Target, an EthD domain-containing protein from Microvirga (possibly a single domain of it): MFEFLIKTVISGPAVDLAAFRSHYLELFPRIEKNEPDEIIAVLSGDRQDPRPTLLNLSGEFPTLVFLNTEYRADLGEAQASSVWILQDGEAVVDFSSGS

Starting binder, a nanobody: EVQLVESGGGLVQPGGSLRLSCAASGRTFSIKAMAWYRQAPGKGRELVAGIVIGVRTVYADSVKGRFTISRDNAKNTLYLQMNSLRPEDTAVYYCVAYASVPVDVPTYRRRLERYWGQGTLVTVSS

Predicted starting complex, target first:
């Protein structure tokens, strides 16, 4: 948990992503990509579980897709422990390993 | 919009192997993720393995190192290679696909929708 990262890929219509960017980009301490139709951000999983916050954002922006990959920083994202996709306030795909 | 047909289930002895297949048809170009779930008698349905296409795979802890999920893009077929099978792996195995479909006119809004196969029974018993 303390050395886990969450990579969030946010994609969707450019107008909706622009609205998201103007209000909430500051929630994300590290931005790897910031394009009209896609944002890639990395969050630390060590401080606070970001799932509830991301779920609420997904509900506020129903046309955006949030693809989240949780992984140990020392192992890299290819060795992900969990993957979940949020849309319209719902985890429409939830591949959590449970441990 | 998406149809899934599982095959490859059967009776196998502990320590044995099986390979499950799931043939997808219909709007297969819209599939973004696929998974295998299983349900043992009297229990809930649980994730076995999942693949987010072009991104990564994830496994349940109980099957790591024994099961391998893979997908043949050309055939639109999902596989589960199950090795070192144990009696606790006995279950009906379901293929699942998550496909992007339009939900609103003028179709600018899309949502992932979940499609289930009918399942294939795997029995691991002496």
């Amino acid at each position: 948990m303390f050395e886990f990262l969450i990579k969030t890929v946010i994609s969707g219509p450019a107008v909706d992503l622009a609205a998201f960017r103007s209000h909430y980009l500051e929630l994300f301490p590290r931005i790897e990509k910031n394009e009209p139709d896609e944002i890639i951000a990395v969050l630390s999983g060590d401080r606070q579980d970001p799932r509830p916050t991301l779920l609420n954002l997904s509900g506020e922006f129903p046309t955006l897709v949030f693809l989240n990959t949780e992984y140990r920083a020392d192992l890299g994202e290819a060795q992900a422990s969990s993957v979940w996709i949020l849309q319209d306030g719902e985890a429409v795909v939830d591949f959590s390993s449970g441990s | 919009e998406v149809q899934l047909v599982e095959s490859g289930g059967g009776l196998v002895q502990p320590g044995g192997s099986l390979r499950l297949s799931c043939a997808a048809s219909g709007r297969t170009f819209s599939i973004k993720a696929m998974a295998w779930y299983r349900q043992a008698p009297g229990k809930g349905r649980e994730l076995v393995a999942g693949i987010v296409i072009g991104v990564r795979t994830v496994y349940a802890d109980s099957v790591k190192g024994r099961f391998t999920i893979s997908r043949d893009n050309a055939k639109n077929t999902l596989y589960l290679q199950m090795n070192s099978l144990r009696p606790e792996d006995t279950a009906v195995y379901y293929c699942v696909a998550y496909a992007s479909v339009p939900v609103d006119v003028p179709t600018y809004r899309r949502r992932l929708e979940r499609y289930w196969g009918q399942g294939t029974l795997v029995t691991v018993s002496s």

The site consists mostly of strands, where the target's L67, V83, I85, V92, V93 and F95 offer a hydrophobic surface alongside polar residues such as T69 and Q87. All three CDR loops of the nanobody touch it, as does the framework. Numbering runs sequentially along each chain and follows no antibody scheme. All structures and outcomes here are computed predictions, untested by experiment.

## Mutant 1

Problem: Binder R56 hydrogen-bonds to target T69 and E77, the backbone of binder R110 bonds to target Q87, and binder R111 forms a salt bridge with target E90. What does R56K/R110G/R111L do?

Solution: The mutant is a poorer predicted binder than the start, with no reliable placement on the target. Lost polar contacts may contribute, but no single replacement can be blamed.

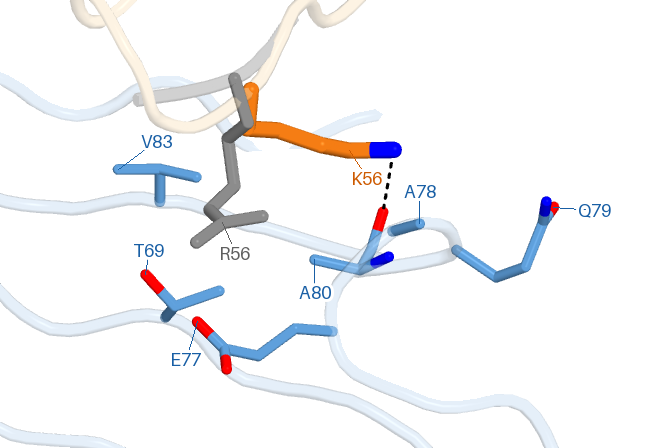
R56K near target T69, E77 and V83, with the old side chain gray, the new one orange and target residues blue. Here and below, any dashes link polar atoms that lie close in one sampled model; the description keeps to bonds found in a majority of the models.

## Mutant 2

Problem: In CDR3, Y98 rests against target V93 and F95. How does Y98R fare?

Solution: It is predicted to be strongly deleterious, and the binding geometry becomes uncertain. A flexible, charged side chain probably suits this hydrophobic patch much less than a ring does.

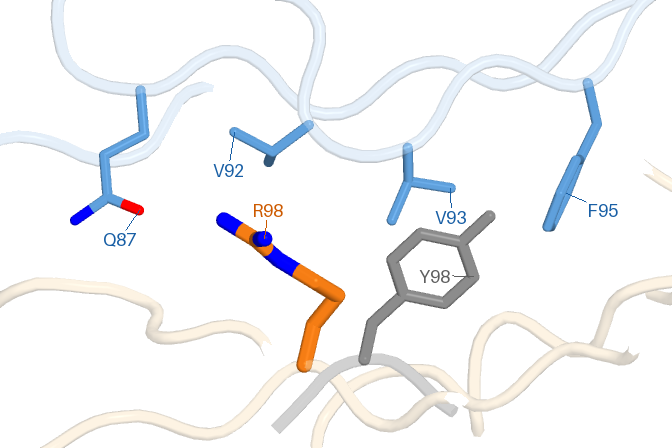
Y98R with target Q87, V92, V93 and F95.

## Mutant 3

Problem: R111N changes only the CDR3 arginine that pairs with target E90. What follows?

Solution: A poorer predicted binder results, without a dependable pose. Neutral asparagine cannot form the salt bridge, which may matter in the starting design.

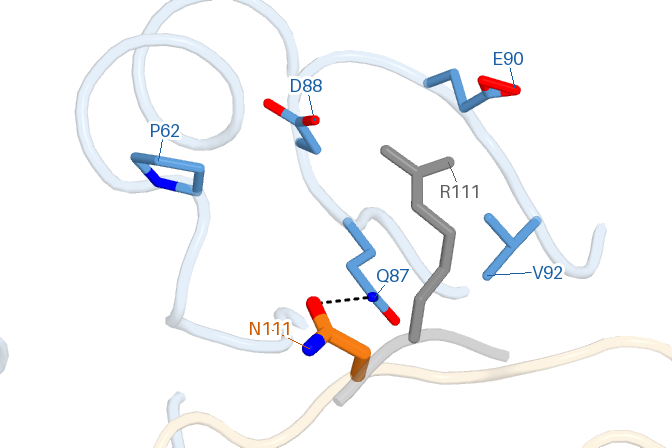
R111N with target Q87, D88 and E90.

## Mutant 4

Problem: Y98W enlarges the binder ring that lies on target V93 and F95. What is the effect?

Solution: The replacement is predicted to be deleterious. No clear pose emerges, though one possibility is that tryptophan fits awkwardly into the space tyrosine occupies.

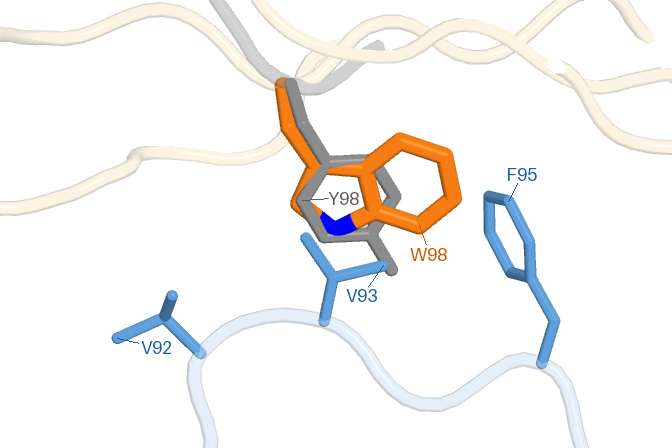
Y98W with target V92, V93 and F95.

## Mutant 5

Problem: In CDR3, Y98 meets target V93 and F95, while binder Y108 has no steady partner and binder R111 pairs with target E90. How does Y98F/Y108F/R111K compare with the start?

Solution: It is a poorer predicted binder and cannot be placed with confidence. Either missing hydroxyl, or the shorter cation, could be responsible. The start remains the best design so far.

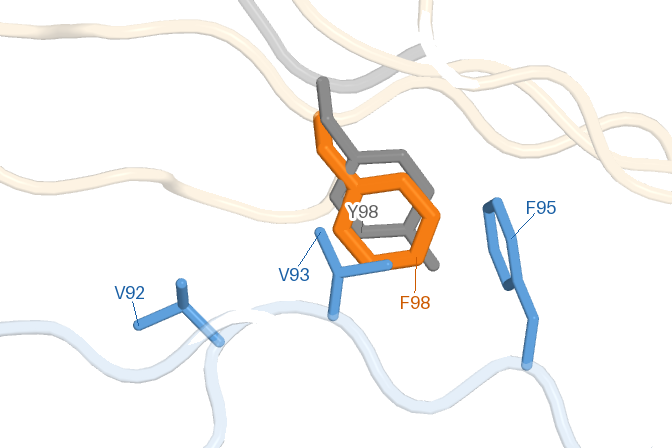
Y98F with target V92, V93 and F95.

## Mutant 6

Problem: S100 in CDR3 makes no lasting contact with the target. What does S100F do?

Solution: It is predicted to be beneficial and is carried forward. The new ring lies against target V65, probably burying more hydrophobic surface. Binder R56 loses its packing against target T69, and binder R111 its salt bridge to target E90, so that bridge appears dispensable here.

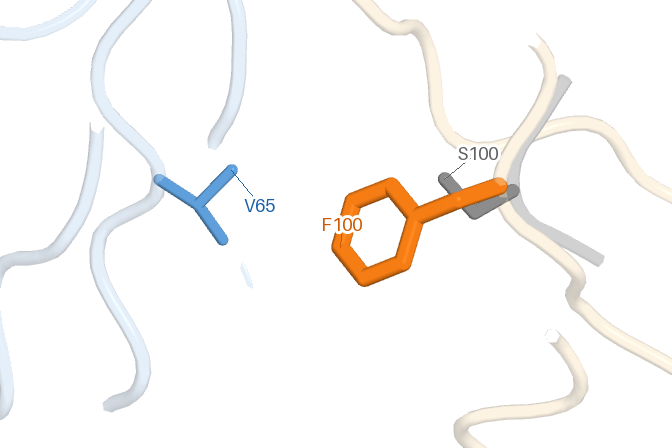
S100F with target V65.

## Mutant 7

Problem: Binder R109 now touches target P62 and T63 and forms a salt bridge with D88. Binder R111 grazes target Q87, while binder L112 contacts target V92 and bonds to Q87 through its backbone. What comes of R109Y/R111K/L112I in CDR3?

Solution: This better predicted binder becomes the best design so far. The tyrosine rests on target T63 and the lysine still grazes Q87. The isoleucine keeps leucine's contacts and adds target V65. Improved packing may outweigh the lost salt bridge, though the credit belongs to the set.

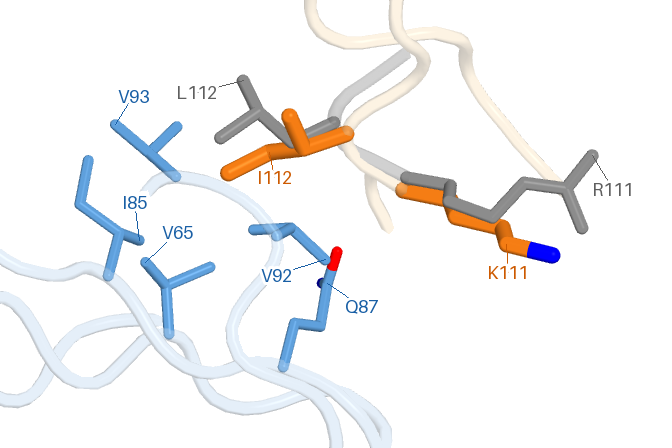
L112I and R111K with target V65, Q87 and V92.

## Mutant 8

Problem: Binder Y109 lies against target T63. What happens when Y109F removes its hydroxyl?

Solution: The change is predicted to be deleterious, although the ring touches both P62 and T63 of the target. The contacts do not explain the preference for tyrosine.

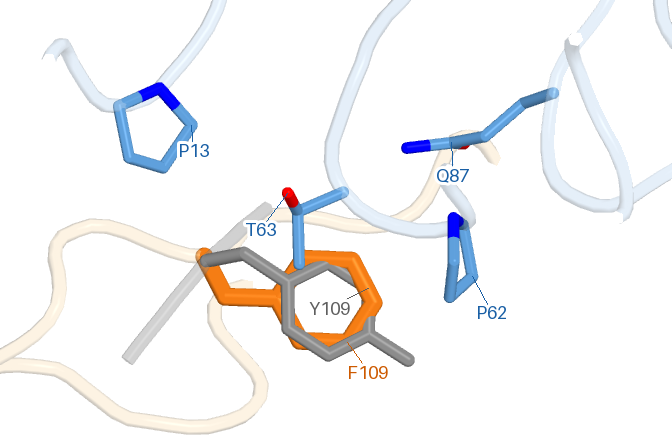
Y109F with target P13, P62 and T63.

## Mutant 9

Problem: In CDR2, G50 and Y59 lightly touch target F95 and S97 respectively, and binder R56 again leans on target T69. How does G50S/R56Y/Y59D fare?

Solution: It is a far poorer predicted binder, with no settled pose. Crowding near target F95 or the added negative charge might contribute, but their effects cannot be separated here.

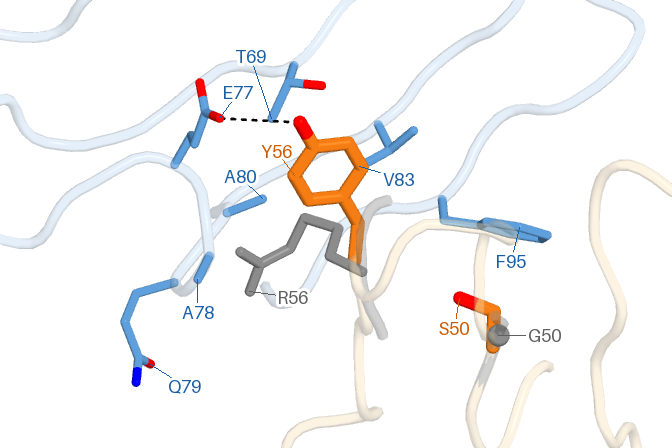
R56Y and G50S with target T69, E77 and F95.

## Mutant 10

Problem: In CDR1, A33 contacts target F95 and binder M34 skims it. In CDR2, V58 lies against target V83, F95, S96 and S97. What does A33L/M34V/V58W do?

Solution: The combination is predicted to be strongly deleterious and yields no trustworthy complex. The larger leucine and tryptophan plausibly overfill the space around target F95.

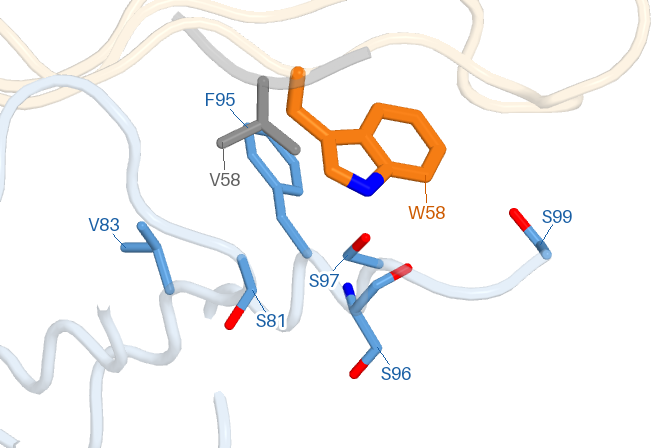
V58W with target V83, F95, S96 and S97.

## Mutant 11

Problem: Binder M34 in CDR1 and I51 in CDR2 only brush target F95, and binder R56 contacts target T69. What is the effect of M34W/I51L/R56Y?

Solution: It is predicted to be roughly neutral and is not kept. The tryptophan and leucine remain marginal contacts, while the tyrosine lies on target T69 and E77 and hydrogen-bonds to the latter. Binder T57 gains bonds to the backbone of target A78 and A80, but binder A33 loses its packing with target F95. Gains and losses may cancel.

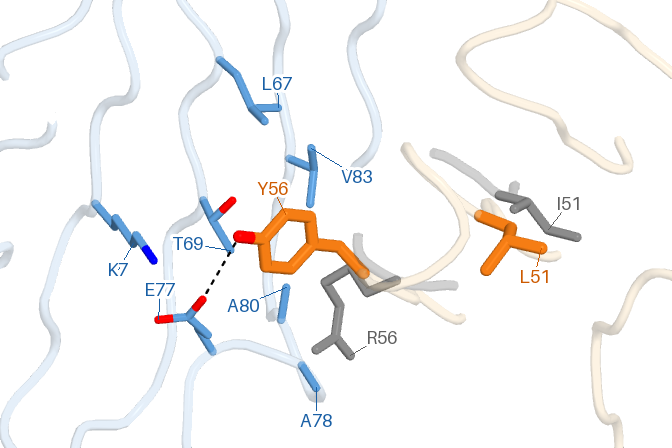
R56Y and I51L with target L67, T69, E77 and A78.

## Mutant 12

Problem: The methyl group of A35 in CDR1 sits against target F95. How does A35Q fare?

Solution: A much poorer predicted binder results, and its position on the target is unclear. Glutamine is probably too long and too polar for this close contact with an aromatic ring.

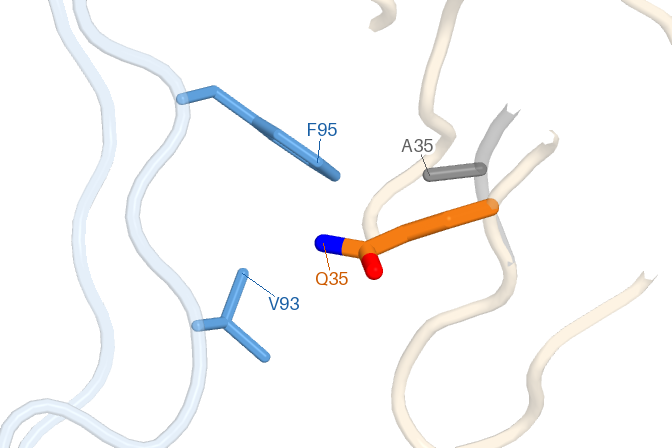
A35Q with target V93 and F95.

## Mutant 13

Problem: K32 in CDR1 and P102 in CDR3 have no steady target partners, and binder K111 just reaches target Q87. What does K32D/P102R/K111R do?

Solution: Together they are predicted to be deleterious. The new side chains gain no contacts, although binder V58 and I112 pick up target A80 and I85 respectively. These contacts leave the decline unexplained.

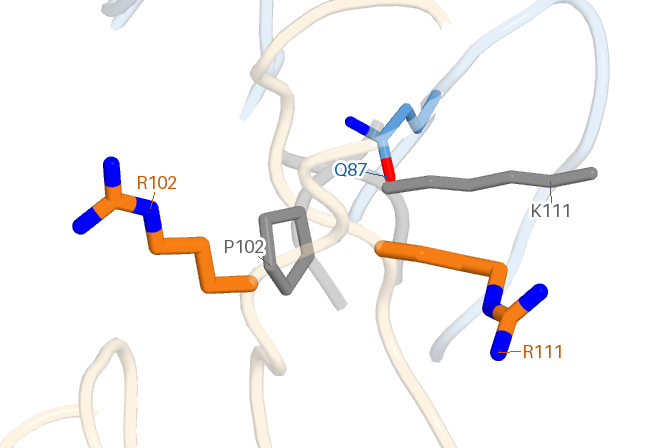
K111R and P102R with target Q87.

## Mutant 14

Problem: Binder G50 makes only glancing contact with target F95. What does G50S do alone?

Solution: The mutant is a poorer predicted binder. Serine now presses against target F95, perhaps burying a hydroxyl in nonpolar surroundings or restricting the backbone. This could account for part of the decline in mutant 9.

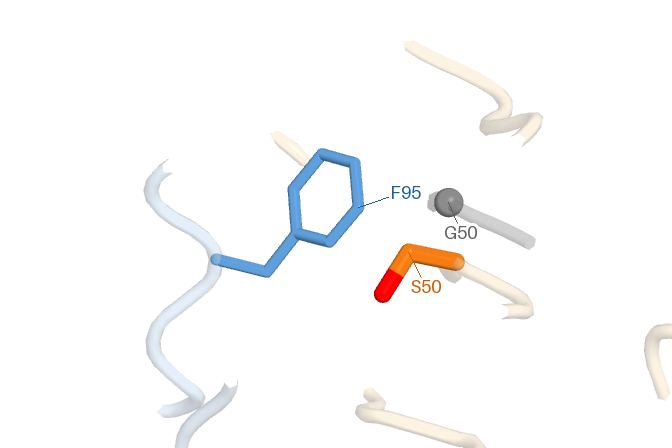
G50S with target F95.

## Mutant 15

Problem: A33M lengthens a CDR1 side chain that touches target F95. What is the result?

Solution: It is predicted to be strongly deleterious. Yet methionine reaches target I85, V93 and F95, and binder I112 also gains target I85. Extra contacts need not mean a better fit, and the added bulk may strain a snug interface.

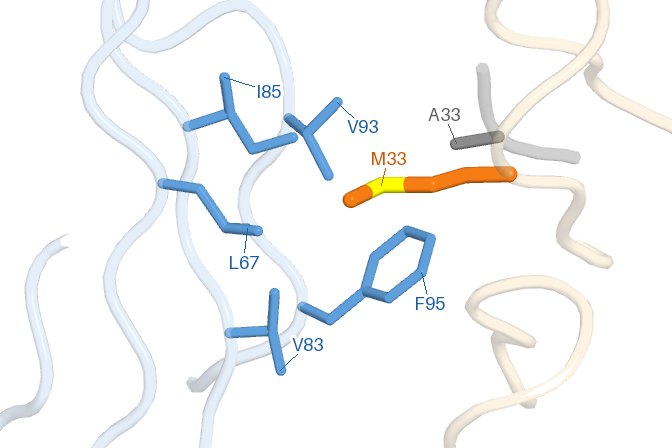
A33M with target I85, V93 and F95.

## Mutant 16

Problem: R56 in CDR2 rests on target T69. What happens when R56A trims it to a methyl group?

Solution: The mutant is a better predicted binder, and the replacement is kept. Alanine contacts target A78, binder T57 makes backbone-to-backbone hydrogen bonds with target A78 and A80, and binder V58 reaches target A80. Removing a long, charged side chain may let CDR2 settle against this target loop.

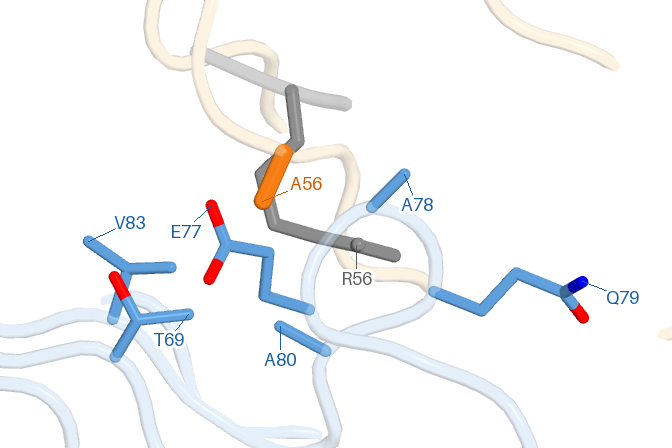
R56A with target T69, E77, A78 and A80.

## Mutant 17

Problem: The backbone of binder T57 now bonds to target A78 and A80. How does T57I fare?

Solution: It is predicted to be about neutral and is not adopted. Isoleucine only brushes those residues, without the hydrogen bonds, and binder L47 and A56 lose their packing with target S96 and A78 respectively. The contacts do not explain this tolerance, which suggests that the backbone bonds alone do not account for the benefit of R56A.

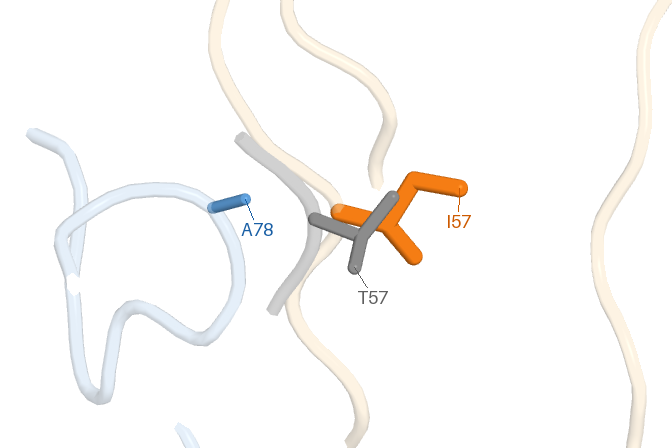
T57I with target A78.

## The best design overall

Mutant 16, which carries R56A/S100F/R109Y/R111K/L112I, is a far better predicted binder than the start and has a confidently modelled interface.

Its sequence: EVQLVESGGGLVQPGGSLRLSCAASGRTFSIKAMAWYRQAPGKGRELVAGIVIGVATVYADSVKGRFTISRDNAKNTLYLQMNSLRPEDTAVYYCVAYAFVPVDVPTYYRKIERYWGQGTLVTVSS

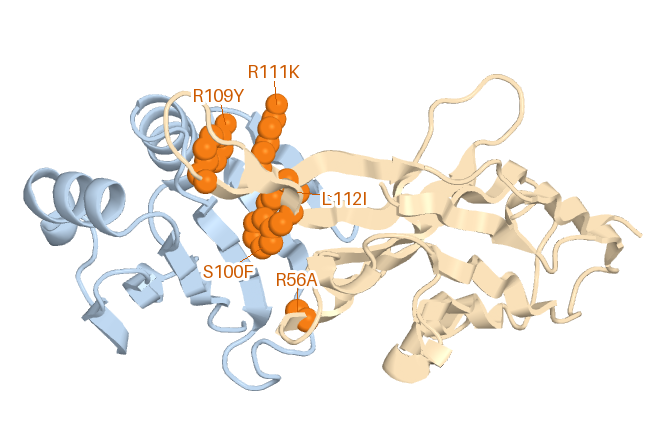
The whole final complex, with the target pale blue, the binder pale orange and side chains that differ from the start as orange spheres.

## What this target wants

The predictions favor a close, largely nonpolar fit around target F95, supplied by binder A33, A35, L47, V52, V58 and Y98. Among the variants tried, they prefer alanine at binder positions 33 and 35, glycine at 50 and tyrosine at 98. Beside the target's A78 loop, they favor alanine over arginine at binder position 56.

In CDR3, they favor phenylalanine at 100, although its contact with target V65 is not a steady feature of the final complex. They also favor binder Y109, K111 and I112 as a set, with the tyrosine on target P13 and T63 and the isoleucine on target V65 and V92. Backbone hydrogen bonds from binder R110 and I112 to target Q87, and from framework D61 to target S97, complete the interface.

The changes to avoid, according to the predictions, are added bulk or polarity at the small binder residues facing target F95, a positive charge or larger ring at binder position 98, and removal of the hydroxyl from binder Y109.